Side-chain changes in a minibinder against a Taibaiella TlpA family protein

The starting design is a helical minibinder of 64 residues, and the modelling cannot say with any certainty where it sits on its target, a TlpA family protein disulfide reductase from Taibaiella. Every structure and outcome here is computed, and none is measured.

Target, possibly a single domain of the protein: MKKLCFLVFVFSLLAAGSSRAQNIASYAADDLNKRTSGKDTIYIVNFWATWCIPCVKELPAFNKVQEAYKDRPVKVILVSFDFKEQYPDKLSAWVRKKQLKPEVAWFNETNPTLYIPKLAPEWEGGLPATILINNTTGERLVKAKEITFEELKTWIDKQL

Starting binder: MTEKEIFKYLFKGYEDFFKEKFGDLFSEEMLEELENMAYYAFKKRAEKNPEIRKELLRKYEKVR

Predicted complex (target, then binder):
């Protein structure tokens, strides 16, 4: 009886330890470009930050896309431009609290002269910004403003 | 003064507002990141519209 209680206690500690959340990947521009290079998938890449009010207001639209296209070759990636001091712990907690469904990554470059030409040369560097990437057709659609679920749906459906 | 130095001067007024409003939330490194993004955006807009540079100079004249 005493040994059984000890085993249950140890198991509870292991379960609590294993409840640690998903790790948010740290990407440079080249890593993000490699992550979005697949030809069989439509990528929706959103650039945002927790301190960007219009970015946060549009995030529910990306949750909707993730759910609406869960059985389709569509991949949403939410790329955070939050500061290094917020990564990973504060960012991870924020993502959990807001119940973000898509993949979240943290962008680890700080010099826009170096990274913006690699990501989207037409992008002025403002947040929010969203890029649709279809590597099969070579199509790239960029909106450097807030985007709605209806606009995302229109973009995606034209590619499918 | 260079265009970048003028931009940094004007951006510093905005940084002081951020520090007052948000306290220690924004470190000097964080504010420098925001400045770099803002300057990049200014340059891209100014390439398309020369009046953007003239407006920067007008704002600088008003505060100096």

Each mutant is made from the current lead, initially the starting design, and compared with it. All changes are in the binder.

The M37L and Y40F mutant has lower predicted affinity than the current lead. Both changes lie in helix 2, where they substitute a branched side chain for methionine and remove a tyrosine hydroxyl. Neither design docks reliably, so contacts cannot explain the loss.

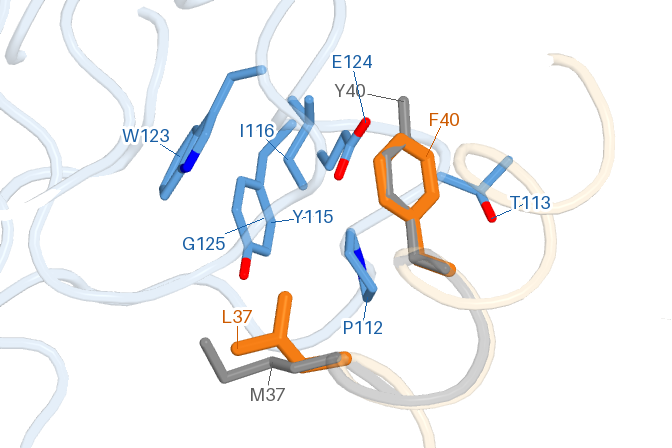
Binder changes M37L and Y40F near target P112, I116 and E124, with old side chains in gray, new ones in orange and target residues in blue, as in all close-ups. Dashes in these pictures mark polar contacts in a single prediction; only those that persist from model to model count as bonds in the text.

The Y40I change is predicted to hurt binding. It replaces an aromatic ring with a shorter, branched aliphatic group, and the binder's position stays unresolved. The result suggests that hydrophobic character alone does not replace this tyrosine.

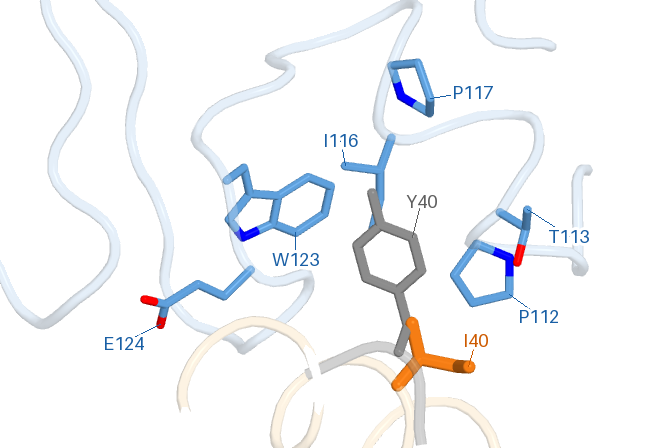
Binder change Y40I near target P112, T113, I116 and E124.

With K44F, the modelled hold on the target is neither firmer nor looser. The lysine in helix 2 has no dependable contacts to compare, whereas the new ring lies against the target loop at E122, W123 and E124. This brings no apparent gain, and K44 stays.

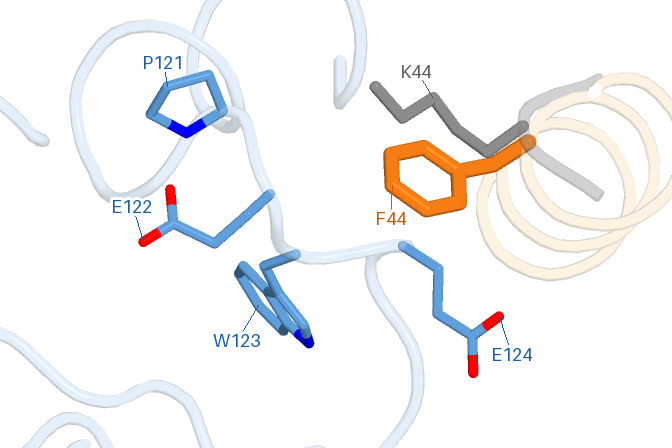
Binder change K44F beside target P121, E122, W123 and E124.

With F26Y, L34Y and Y40V together, the predicted complex is about as stable as before. The mutant adds a hydroxyl in the loop after helix 1 and, in helix 2, gains one ring while losing another. Its placement remains uncertain and the effects could offset one another. None of the changes is kept.

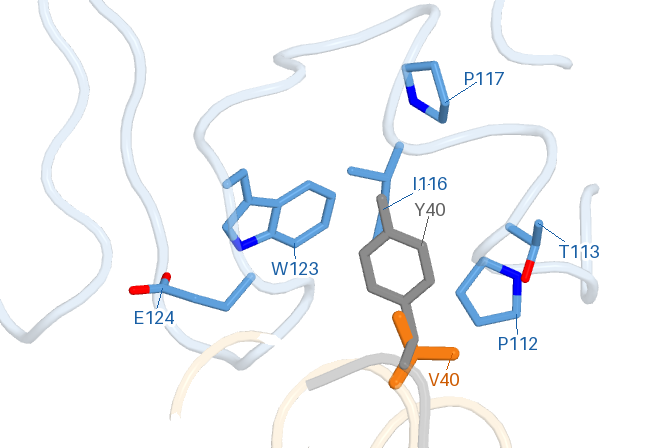
Binder change Y40V near target P112, T113, I116 and E124.

The Y40Q mutant is expected to bind less tightly than the current lead. Glutamine can form hydrogen bonds but lacks tyrosine's broad aromatic face. Like isoleucine, it is a poorer substitute, although there is still no reliable interface to show why.

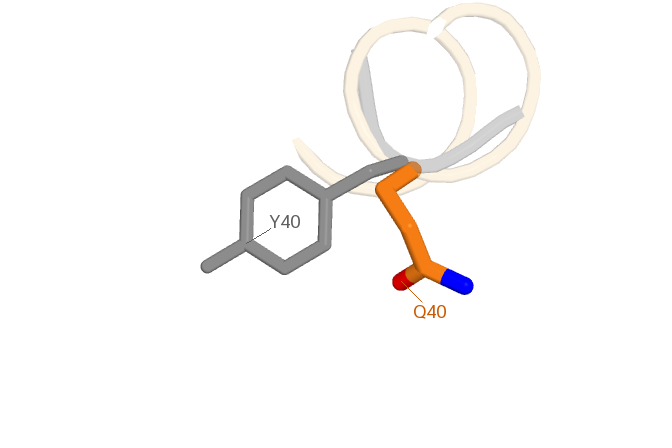
Binder change Y40Q, with the two binders superimposed and no target residue near enough to draw.

For predicted binding, K21M is beneficial. The binder now has a defined position, with M21 in helix 1 resting against target W51. A flexible, uncharged side chain plausibly suits the tryptophan ring better than lysine, whose charge is costly to bury. This mutant becomes the current lead.

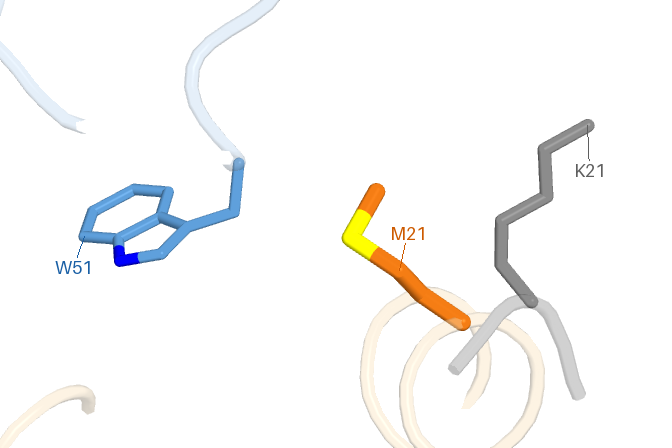
Binder change K21M beside target W51, with the two binders superimposed.

The L25H and M37V mutant has higher predicted affinity. In the binder's loop, L25 only grazes target K90, and histidine has no consistent partner. In helix 2, M37 reaches target L127, whereas the shorter valine meets P112 and G125.

Binder A41 also gains contact with target E124, and binder K44 forms a hydrogen bond to the backbone of target P121, while binder M30 loses touch with target E85. The compact valine may let helix 2 settle closer, but its effect is not separated from that of H25. Both changes are carried forward.

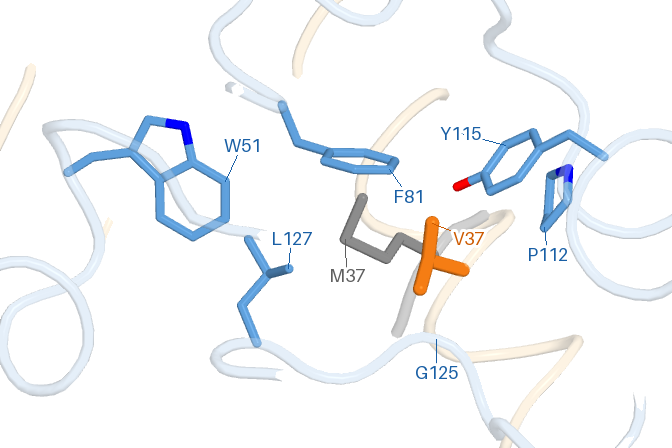
Binder change M37V among target W51, P112, G125 and L127.

Combining M30E, K44P and K48L is predicted to hurt binding severely. In the current lead, M30 lies on target F83, K44 bonds to the P121 backbone and touches E124, and K48 forms a salt bridge with E124. The mutant has no reliable placement. A charge beside an aromatic ring, a proline within helix 2 and the loss of an ion pair could each contribute.

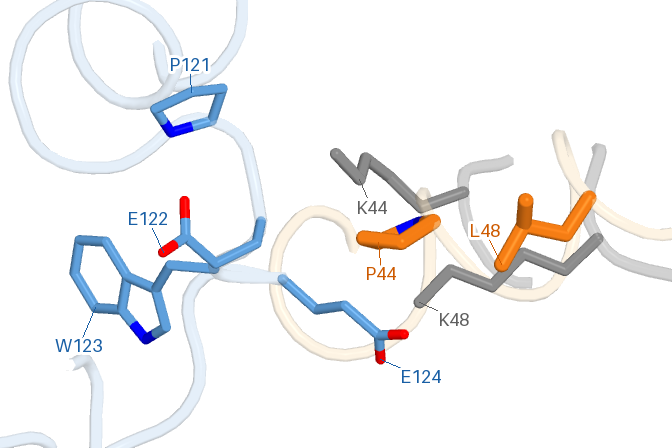
Binder changes K44P and K48L beside target P121 to E124, with the two binders superimposed.

With M30L, E33N and Y40N, the modelled hold on the target is much looser. Before these helix 2 changes, M30 and E33 share target F83, E33 also touches T110, and Y40 spans P112, T113, I116 and E124. Afterwards the docking is uncertain. Asparagine is probably too short to cover the tyrosine's patch, though the loss belongs to all three changes together.

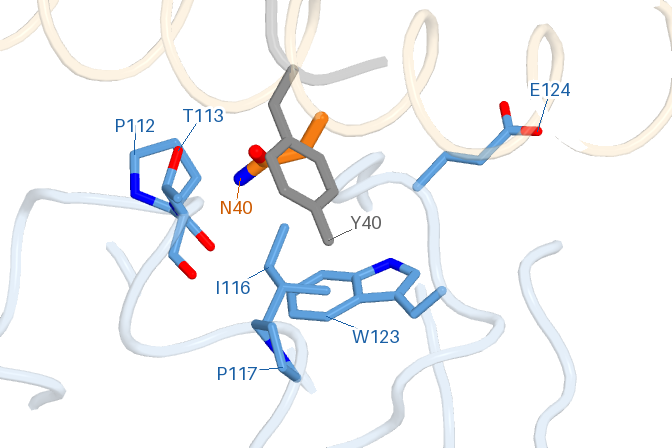
Binder change Y40N near target P112, T113, I116 and E124, with the two binders superimposed.

With F17L, E33D and Y40H, the predicted complex weakens sharply, and the binder again lacks a defined position. F17 in helix 1 has no regular target partner, so any effect there may be on the fold. Aspartate shortens the side chain that reaches target F83 and T110, and histidine offers a smaller, more polar ring to the P112 and I116 surface. Their separate costs are unknown.

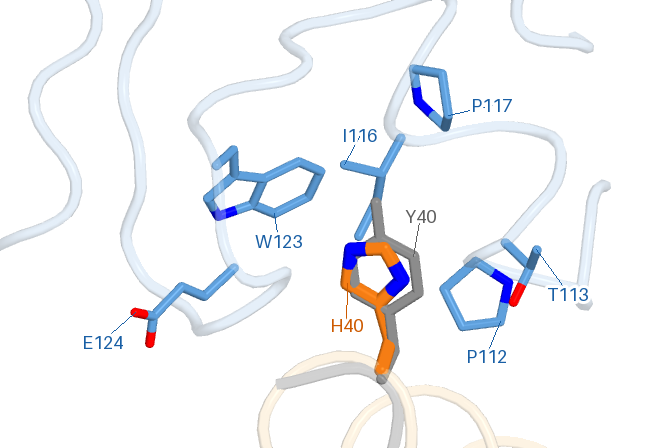
Binder change Y40H near target P112, T113, I116 and E124.

The F18D, Y40F and A41L mutant is expected to bind far less tightly than the current lead. F18 in helix 1 originally lies against target W51, and Y40 and A41 both meet target E124. No contacts can be trusted in the mutant. Aspartate is a poor chemical match for tryptophan, and leucine may crowd the target loop where alanine fits, but neither is tested alone.

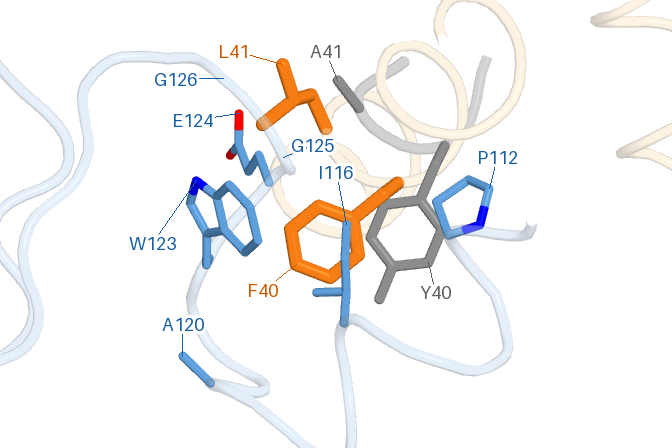
Binder changes Y40F and A41L near target I116, W123, E124 and G125, with the two binders superimposed.

Taken together, H25D, S27T and N36A are beneficial for predicted binding. The contacts hardly move: loop position 25 still has no stable partner, position 27 still brushes target E85, and position 36 in helix 2 still rests on target P112. They therefore do not explain the gain, although alanine generally favors a helix more than asparagine does and suits a nonpolar proline ring. All three changes enter the current lead.

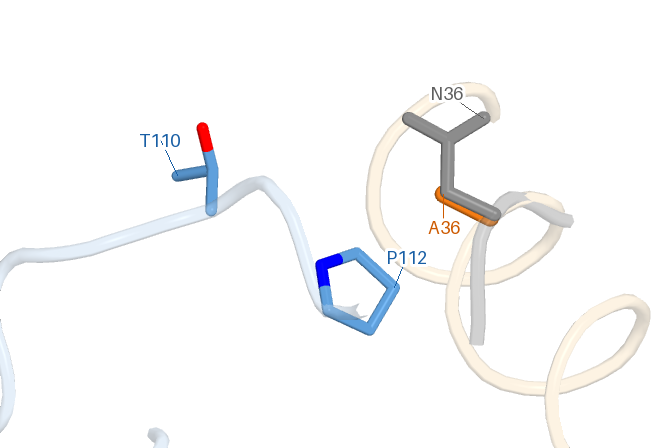
Binder change N36A beside target T110 and P112.

The M21V mutant has similar predicted affinity. Methionine lies against target W51, while the shorter valine only just reaches it. Alongside the K21M result, this suggests that an uncharged, nonpolar side chain matters more here than extensive contact with the ring. M21 is retained.

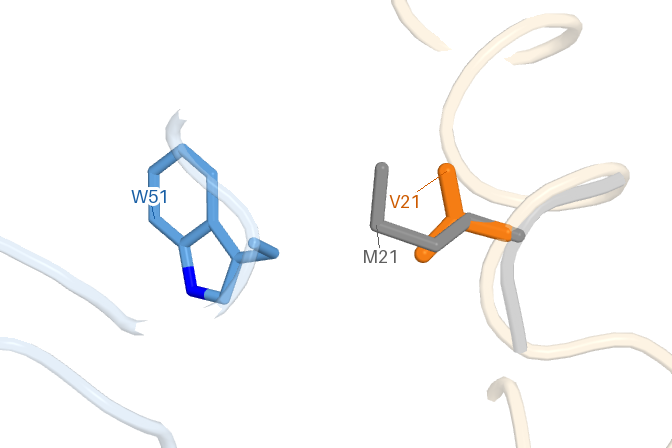
Binder change M21V beside target W51.

The E33M and K44L changes are predicted to hurt binding. Methionine keeps the glutamate's contacts with target F83 and T110. Leucine still touches target E124 but loses the lysine's hydrogen bond to the P121 backbone. That bond is a plausible cause, although removing the charge at position 33 may also matter.

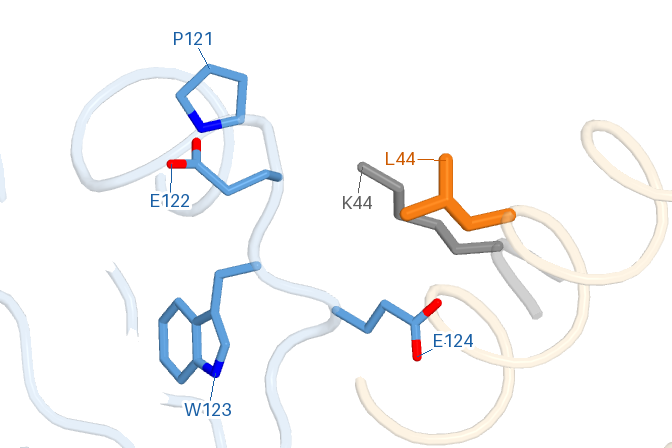
Binder change K44L beside target P121, E122, W123 and E124.

With F22V and M30S, the modelled hold on the target is much firmer. Valine in helix 1 keeps the phenylalanine's contacts with target W51 and F83. Serine in helix 2 still touches F83 but gives up the contact with E85 that M30 makes in the current lead. Between these positions, binder D25 now meets target E85, Q86 and K90, while binder F18 leaves W51 and binder K44 leaves E124.

Smaller side chains may allow the binder's loop to approach the target helix more closely, enough to outweigh the lost contacts. Neither change can be credited alone, and both are carried forward.

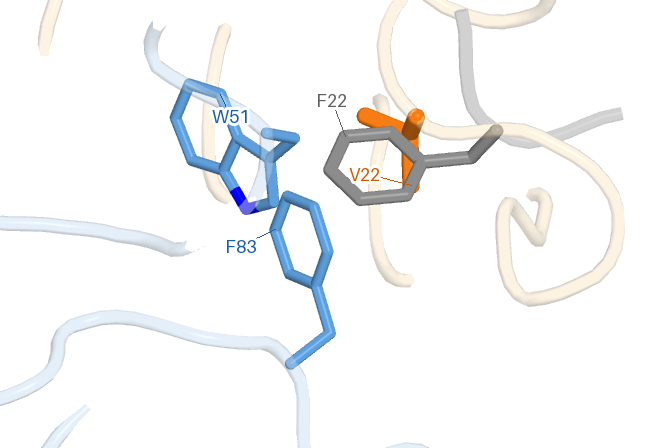
Binder change F22V beside target W51 and F83, with the two binders superimposed.

With E33Q, I52L and K62E, the predicted complex weakens greatly. Glutamine keeps the contacts with target F83 and T110, and the two helix 3 positions have no lasting target contact before or after. Binder D25 loses touch with target E85, but this seems too little to account for so large a drop. Altered charge or internal packing may be involved.

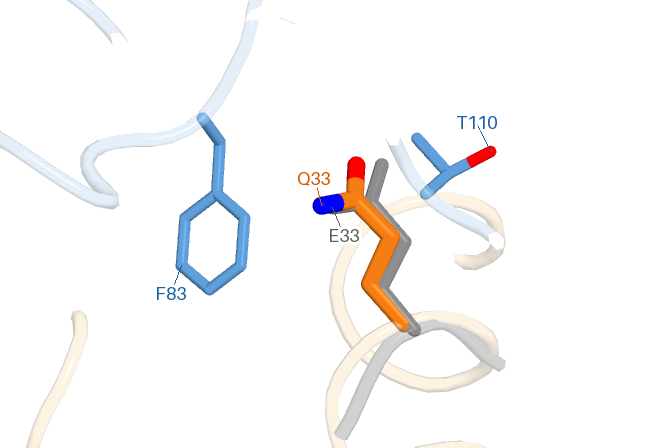
Binder change E33Q beside target F83 and T110.

The L34M, V37I and Y40F mutant is expected to bind far less tightly than the current lead. In helix 2, M34 keeps the leucine's contacts with target W51 and F83, and F40 touches the same residues as tyrosine. I37 retains target G125 but loses P112. The extra carbon at position 37 may spoil a close fit, though the missing hydroxyl and the more flexible methionine cannot be excluded.

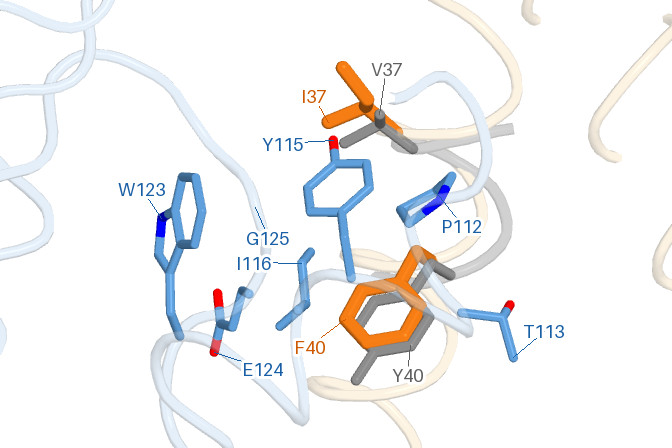
Binder changes V37I and Y40F near target P112, I116, E124 and G125.

The best design overall is the F22V and M30S mutant, which differs from the start by K21M, F22V, L25D, S27T, M30S, N36A and M37V. Its predicted binding is far stronger than the starting design's, and its interface is modelled with confidence.

Final binder: MTEKEIFKYLFKGYEDFFKEMVGDDFTEESLEELEAVAYYAFKKRAEKNPEIRKELLRKYEKVR

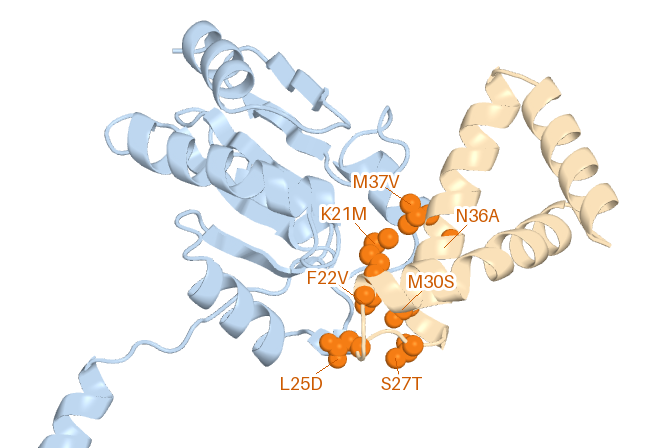
The final complex, with the target in pale blue, the binder in pale orange and side chains that differ from the start as orange spheres.

The predictions favor nonpolar side chains against the target's aromatic pair, with binder M21 on W51 and binder V22 and L34 on both W51 and F83. A small serine at binder position 30 and a glutamate at 33 also border F83, the latter reaching T110. Around target P112 and G125, the favored residues are compact ones, binder A36 and V37. Next to them, binder Y40 provides a broad ring across P112, T113, I116 and E124, and no mutant replacing it improves predicted binding.

At the edges, the predictions favor complementary polar groups. In the final model, binder D25 forms a salt bridge with target K90, binder R45 forms one with target E124, and binder K44 bonds to the backbone of target P121. Binder T27 rests against target E85, and binder E29 lies close to that same acid, a possible repulsion that remains untested.

The predictions argue against lysine at position 21 and against isoleucine or glutamine at position 40. More tentatively, because the evidence comes from combined changes, they disfavor added bulk at positions 22, 30, 37 and 41, acidic residues facing W51, proline in helix 2, replacement of E33 and loss of the hydrogen bond from K44.